Researcher: The site on this GIY-YIG nuclease family protein from Nostoc mixes greasy side chains with exposed backbone and an acidic glutamate. How can a nanobody cover the nonpolar parts while satisfying the polar groups it takes away from water?

The target sequence is: MKKNQLAKFYVYLACCANGTLYVGYSQNVEKRIAAHNAGRGGRYTRINRPLTLVATWSFTSRAEAIRMERSLKHLSPEQKLVLASKQTAVSLSNVL

The starting nanobody is: EVQLVESGGGLVQPGGSLRLSCAASGFTSRIPFRSWVRQAPGKGLEWIGRILSDGTTNYNPSLKSLVTISRDNSKNTLYLQMNSLRAEDTATYYCATLVVSSGGLWATFYWGQGTTVTVSS

Predicted structure:
């Protein structure tokens, strides 16, 4: 099931090397993860490299993406993962 | 294929103790952490805690004094020790594990089927 989306903004959930979860937003998630893993992110992600992606959420509005990012940051680690596991991620090769 | 099987649930009296187990198989990749989560009847999921690859544990502050997470890496088994159990601890208990793909970019969160604990006199 393919969606014709005009999304330009993504919220992502990543797992750091120490097992903690990181929430961020970007217009290009792969480039942002590469930057984190090259040490060009904030102090926390730099110290706890490498980051691996767990999920992404797409939005057409920057404001919506920022609101989602802030909402995710207030969830417990397990709440973040439960939300990610419920998502049928379009960026994964197939739709369920 | 990754499989997670919880066991050790059952009926226990208030004040009692119980140890749950989660046997894991099918892992060929890095596991950054393993977690315990529970769901009481009619309630949402509640985080209990997790153990990181280096052995560090993190607990839900409201449960910290009642639970201990440990593991036996030689058996690929995660444990949850629970003490001083009360009726409010009645729930289905799940283990969950994050597994990093062989390519390293993505990770997937796997859940077991759960084991039910009932605390009742």
């Amino acid at each position: 099931m393919k969606k014709n989306q005009l999304a330009k903004f993504y919220v992502y959930l990543a797992c750091c090397a120490n097992g903690t979860l990181y929430v961020g937003y970007s217009q290009n998630v792969e480039k942002r993860i590469a930057a984190h893993n090259a040490g060009r992110g904030g102090r926390y992600t730099r110290i706890n490299r490498p980051l691996t992606l767990v999920a992404t959420w797409s939005f057409t509005s920057r404001a919506e993406a920022i609101r989602m990012e802030r909402s995710l940051k207030h969830l417990s680690p397990e709440q973040k993962l439960v939300l990610a596991s419920k998502q049928t991620a379009v960026s994964l090769s197939n739709v369920l | 294929e990754v499989q997670l099987v919880e066991s050790g649930g059952g009926l226990v009296q208030p004040g009692g103790s119980l140890r749950l187990s989660c046997a894991a198989s099918g892992f060929t990749s890095r596991i950054p952490f393993r977690s315990w989560v529970r769901q009481a009847p009619g309630k949402g999921l509640e985080w209990i805690g997790r153990i990181l690859s280096d052995g560090t544990t993190n607990y839900n502050p409201s449960l910290k004094s009642l639970v201990t997470i440990s593991r036996d890496n030689s058996k690929n088994t995660l444990y949850l020790q629970m003490n001083s159990l009360r009726a409010e601890d009645t729930a289905t208990y799940y283990c969950a594990t994050l597994v990093v793909s062989s390519g390293g970019l993505w990770a997937t969160f796997y859940w077991g089927q759960g084991t039910t604990v009932t605390v009742s006199s």

Modeller: All structures and binding effects here come from computational prediction, not laboratory measurement. The starting design, our current lead, lays its CDR3 loop along a target strand, while CDR1, CDR2 and framework residues reach a neighbouring turn and helix.

Researcher: In CDR3, Leu105 rests on target Leu53, and their backbones share a hydrogen bond. What does Leu105 to Val do?

Modeller: It is predicted to impair binding, and no reliable pose emerges. Valine, shorter and branched near the backbone, may reach that leucine poorly.

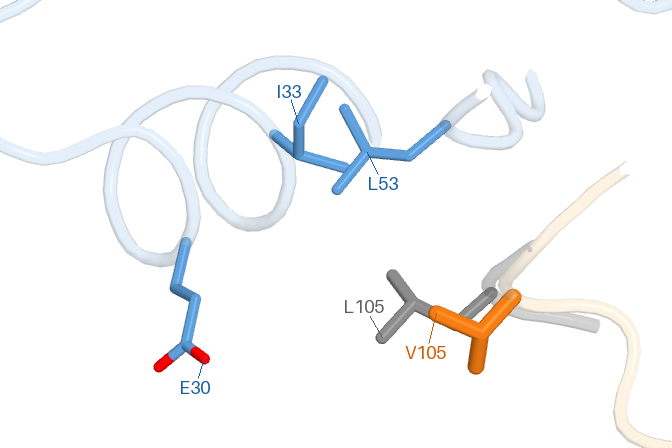
Leu105 to Val, with the old side chain gray, the new one orange, and target Glu30, Ile33 and Leu53 blue. In every panel, a dashed line is a polar contact in that particular model; the text goes by what most predictions agree on, which may be fewer bonds.

Researcher: CDR3's Phe109 lies against Leu81 on the target helix. What about Phe109 to Ser?

Modeller: The mutant is expected to be a weaker binder, and its placement is uncertain. Small, polar serine probably cannot cover the leucine as the ring does.

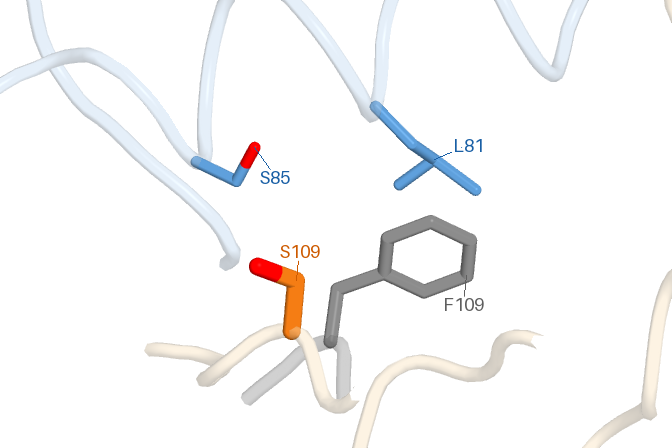
Phe109 to Ser, laid onto the earlier pose beside target Leu81 and Ser85.

Researcher: CDR1's Pro32 touches target Cys15, and CDR3's Leu98 touches target Cys15 and Val54. What of Pro32 to Met with Leu98 to Ile?

Modeller: The pair is inferior by the score and yields no trustworthy pose. Both positions stay nonpolar, suggesting a problem of shape, though neither mutation can be singled out.

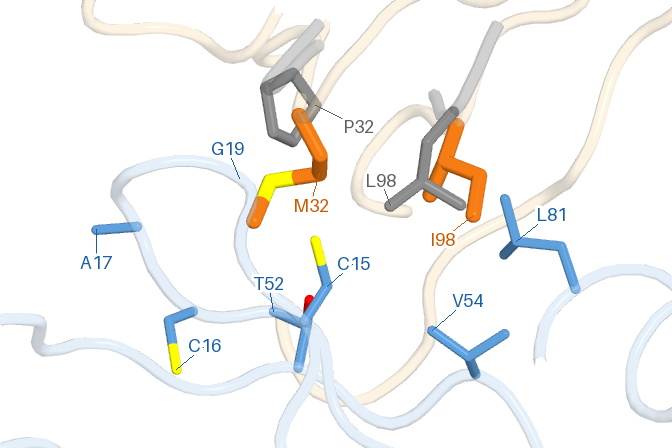
Pro32 to Met and Leu98 to Ile near target Cys15, Val54 and Leu81.

Researcher: CDR3's Trp106 spans target Leu53, Val54 and Ala55. Suppose Trp106 to Thr comes with Pro32 to Tyr and Leu98 to Phe?

Modeller: That is predicted to diminish binding, leaving the docking unresolved. Threonine may cover too little of the strand, or the new rings may crowd target Cys15.

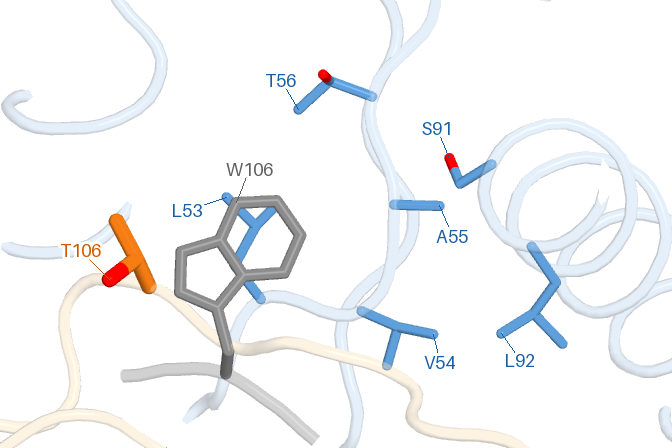
Trp106 to Thr near target Leu53, Val54 and Ala55.

Researcher: CDR1's Phe33 contacts target Cys15, Gly19 and Leu81. How does Phe33 to Arg fare?

Modeller: It is predicted to improve binding and becomes the current lead. Arg33 forms a salt bridge with target Glu78 and a hydrogen bond to the backbone of target Gly19, which binder Arg50 gives up. Satisfying both polar groups apparently outweighs losing the ring's packing.

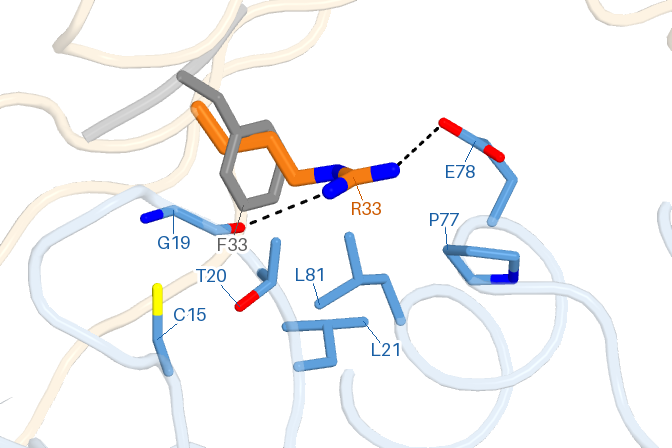
Phe33 to Arg near target Cys15, Gly19, Glu78 and Leu81.

Researcher: CDR2's Arg50 now lacks a lasting contact, while Leu105 still meets target Leu53. What about Arg50 to Asn with Leu105 to Tyr?

Modeller: This mutant is superior by the score, and both mutations are kept. Asn50 grazes target Glu78, and Tyr105 preserves the packing and backbone bond. Binder Leu52 loses a contact with target Asn18, as does Trp106 with target Ala55. Less positive charge near Arg33 or a broader side chain on the strand might help, but their effects cannot be separated.

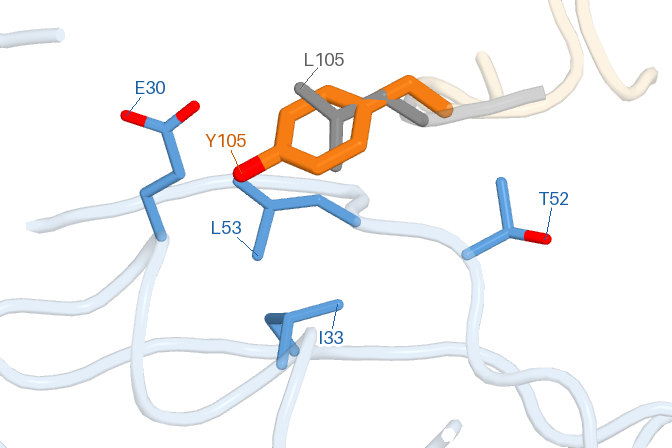
Leu105 to Tyr near target Glu30, Ile33 and Leu53.

Researcher: CDR3's Gly104 only brushes target Thr52. And Gly104 to His?

Modeller: It is predicted to impair binding. Histidine makes the same marginal contact, so the contacts offer no explanation. The loop may need glycine's flexibility.

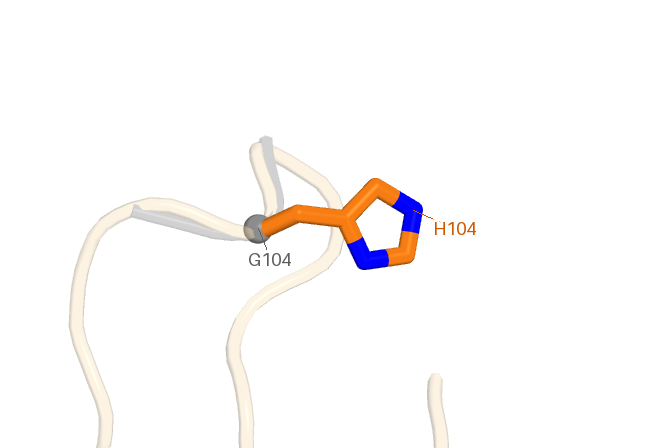
Gly104 to His, with no target residue close enough to draw.

Researcher: CDR3's Val100 sits against target Thr52. What follows from Val100 to Thr?

Modeller: The mutant is expected to be a weaker binder, although the contact persists. Threonine swaps a methyl for a hydroxyl, which may be costly to bury.

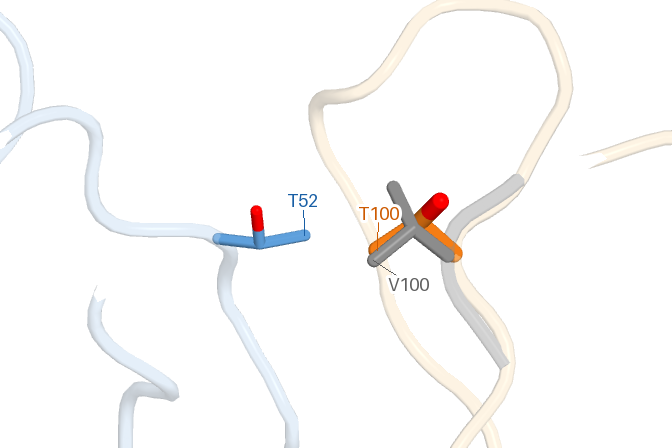
Val100 to Thr beside target Thr52.

Researcher: Pro32 touches target Cys15, Trp106 covers target Leu53 and Val54, and CDR3's Ser101 has no regular partner. What about Pro32 to Leu, Ser101 to Gly and Trp106 to Thr?

Modeller: Together they are predicted to diminish binding greatly, with no dependable pose. Losing tryptophan's broad face is a plausible cause, though glycine could also loosen the loop.

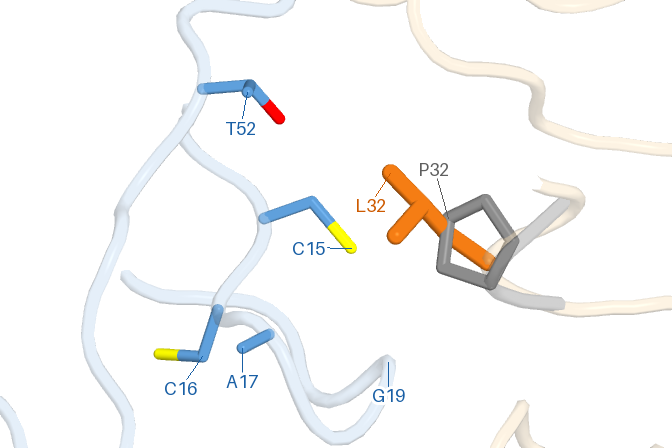
Pro32 to Leu near target Cys15, Ala17 and Gly19.

Researcher: Take Pro32 to Leu, beside target Cys15, with Thr108 to Ser and Tyr110 to Arg, at CDR3 positions lacking stable target contacts. What then?

Modeller: This set is predicted to boost binding and joins the current lead. Leu32 still touches target Cys15, while Ser108 and Arg110 remain unengaged. Arg33 gains packing against target Cys15 and Gly19, and binder Ser53 hydrogen-bonds to that glycine's backbone, though binder Ser35 leaves target Glu78. The loops may settle better, but no single mutation earns the credit.

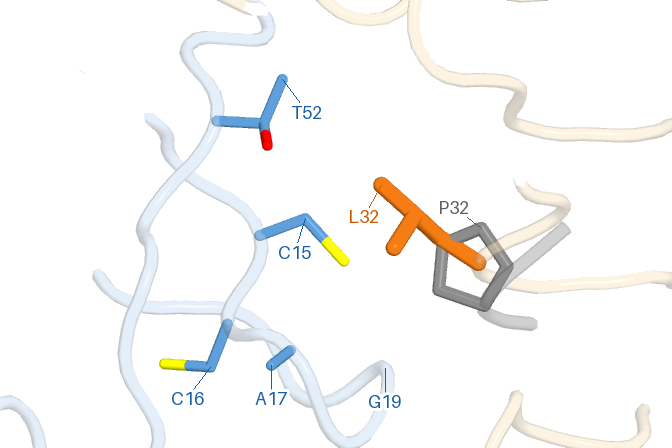
Pro32 to Leu beside target Cys15, Gly19 and Thr52.

Researcher: Val100 still lies on target Thr52. How does Val100 to Thr fare in this background?

Modeller: It is far inferior by the score. Thr100 scarcely reaches target Thr52, and Arg33 loses packing against target Cys15 and Leu21. A fully nonpolar side chain here seems to help seat the wider interface.

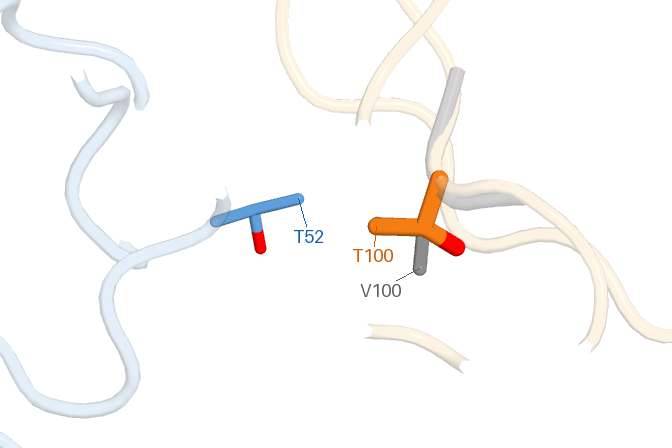
Val100 to Thr next to target Thr52.

Researcher: CDR1's Ser35 currently has no consistent target contact. What about Ser35 to Thr?

Modeller: The mutant is expected to be a stronger binder and becomes the current lead. Thr35 both presses against target Glu78 and hydrogen-bonds to it. The added methyl probably supplies packing and orients the hydroxyl.

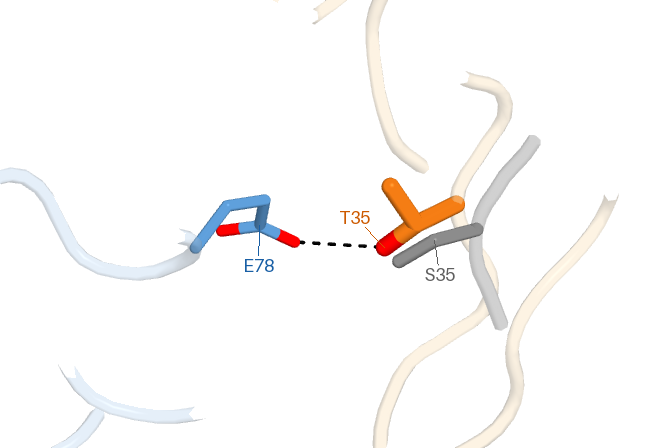
Ser35 to Thr beside target Glu78.

Researcher: CDR2's Leu52 covers target Gly19. What does Leu52 to Thr do?

Modeller: It is predicted to impair binding severely. Thr52 still touches that glycine, so the contacts do not explain the drop. Perhaps leucine's larger nonpolar surface shields the turn better.

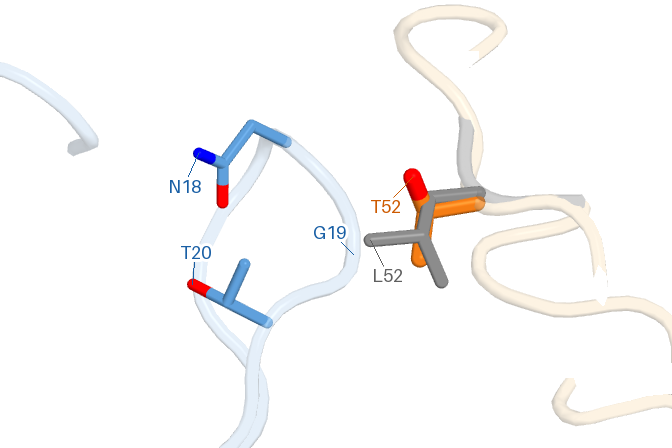
Leu52 to Thr near target Asn18, Gly19 and Thr20.

Researcher: Leu98 now meets target Cys15, Val54 and Leu81. What about Leu98 to Ile alone?

Modeller: It is predicted to diminish binding. Ile98 keeps target Cys15 and Leu81 but misses Val54. Arg33 also loses packing against target Gly19 and Leu21, and binder Ser53 loses its bond to that glycine. Moving the side chain's branch point seems to disturb the fit of its neighbours too.

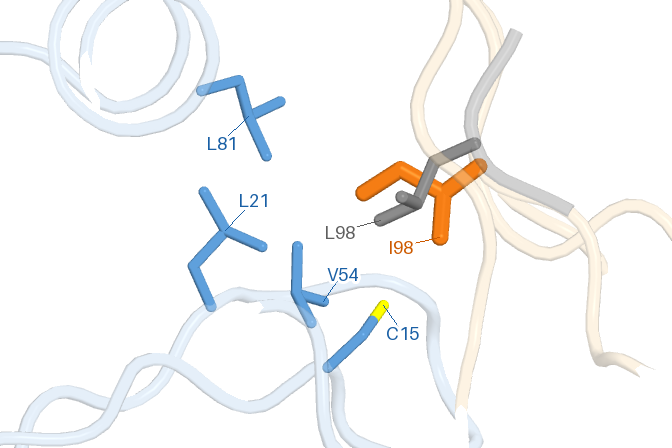
Leu98 to Ile among target Cys15, Leu21, Val54 and Leu81.

Researcher: Thr35 engages target Glu78, and Tyr105 engages target Leu53. What of Thr35 to Asn with Tyr105 to His?

Modeller: The mutant is inferior by the score. Asn35 holds no lasting contact, and His105 keeps the backbone bond without the packing. Target Leu81 gains contact with Arg33 but loses Leu98. Either mutation could be responsible, since each gives up an interaction.

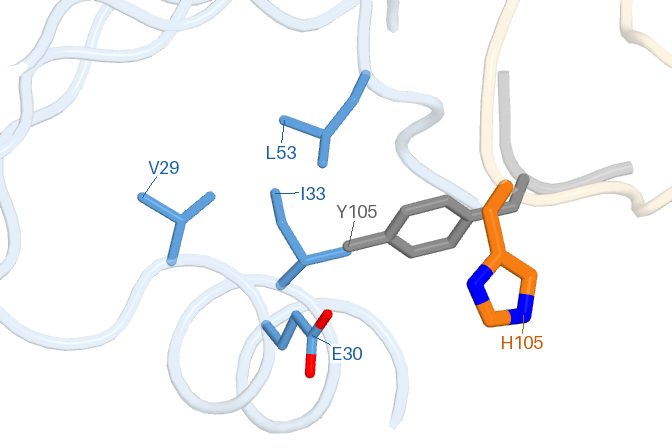
Tyr105 to His near target Val29, Glu30, Ile33 and Leu53.

Researcher: Arg33 lies across target Cys15, Gly19 and Leu21, bonding to the glycine's backbone and pairing with target Glu78. And Arg33 to Leu?

Modeller: That mutant is expected to be a much weaker binder and cannot be placed reliably. Leucine offers neither charge nor side-chain hydrogen bonds. As with phenylalanine, nonpolar bulk seems a poor substitute for them.

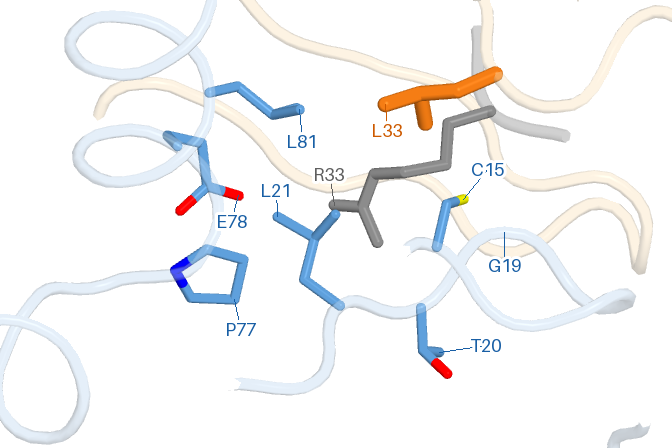
Arg33 to Leu near target Cys15, Gly19, Leu21 and Glu78.

Researcher: Asn50 skims target Glu78, Val100 meets target Thr52, and Trp106 covers target Leu53 and Val54. What about Asn50 to Arg, Val100 to Ser and Trp106 to Thr?

Modeller: They are predicted to impair binding sharply, and the pose is uncertain. Shrinking two hydrophobic side chains probably uncovers the strand, and Arg50 might repel Arg33, but the causes are entangled.

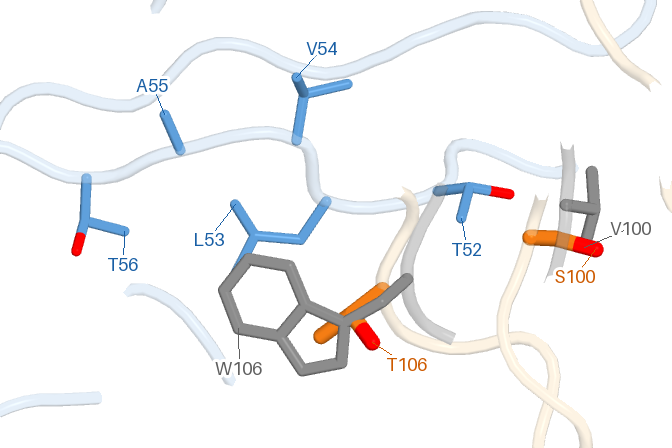
Trp106 to Thr and Val100 to Ser near target Thr52, Leu53 and Val54.

Researcher: Which design comes out best overall?

Modeller: The current lead, which is far superior to the start by the score and has a confidently predicted interface. It carries Pro32 to Leu, Phe33 to Arg, Ser35 to Thr, Arg50 to Asn, Leu105 to Tyr, Thr108 to Ser and Tyr110 to Arg.

Its sequence is: EVQLVESGGGLVQPGGSLRLSCAASGFTSRILRRTWVRQAPGKGLEWIGNILSDGTTNYNPSLKSLVTISRDNSKNTLYLQMNSLRAEDTATYYCATLVVSSGGYWASFRWGQGTTVTVSS

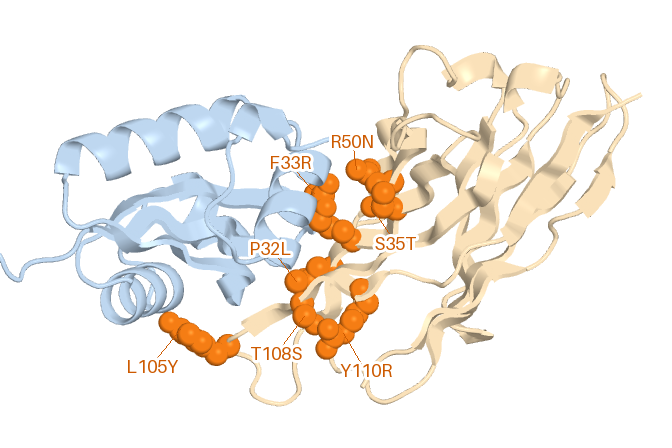
The final complex, with the target pale blue, the binder pale orange and side chains that differ from the start as orange spheres.

Researcher: So what does this target want from a binder?

Modeller: The predictions favor well-placed polar partners beside closely fitted hydrophobic packing. Arg33 links target Glu78 to the backbone of target Gly19, Thr35 offers that glutamate a hydroxyl, and binder Ser53 bonds to the backbone of target Ala17, Asn18 and Gly19.

For packing, they favor Leu52 over target Gly19, Leu98 among target Cys15, Val54 and Leu81, Val100 on target Thr52, and Phe109 on target Leu81. Tyr105 and Ala107 pair their backbones with target Leu53, and a large side chain at 105 covers it. Trp106 appears worth keeping, although it is only ever replaced alongside other mutations.

They disfavor nonpolar residues at binder position 33, small polar ones at 52, 100 or 109, branching near the backbone at 98 or 105, and histidine in place of Gly104.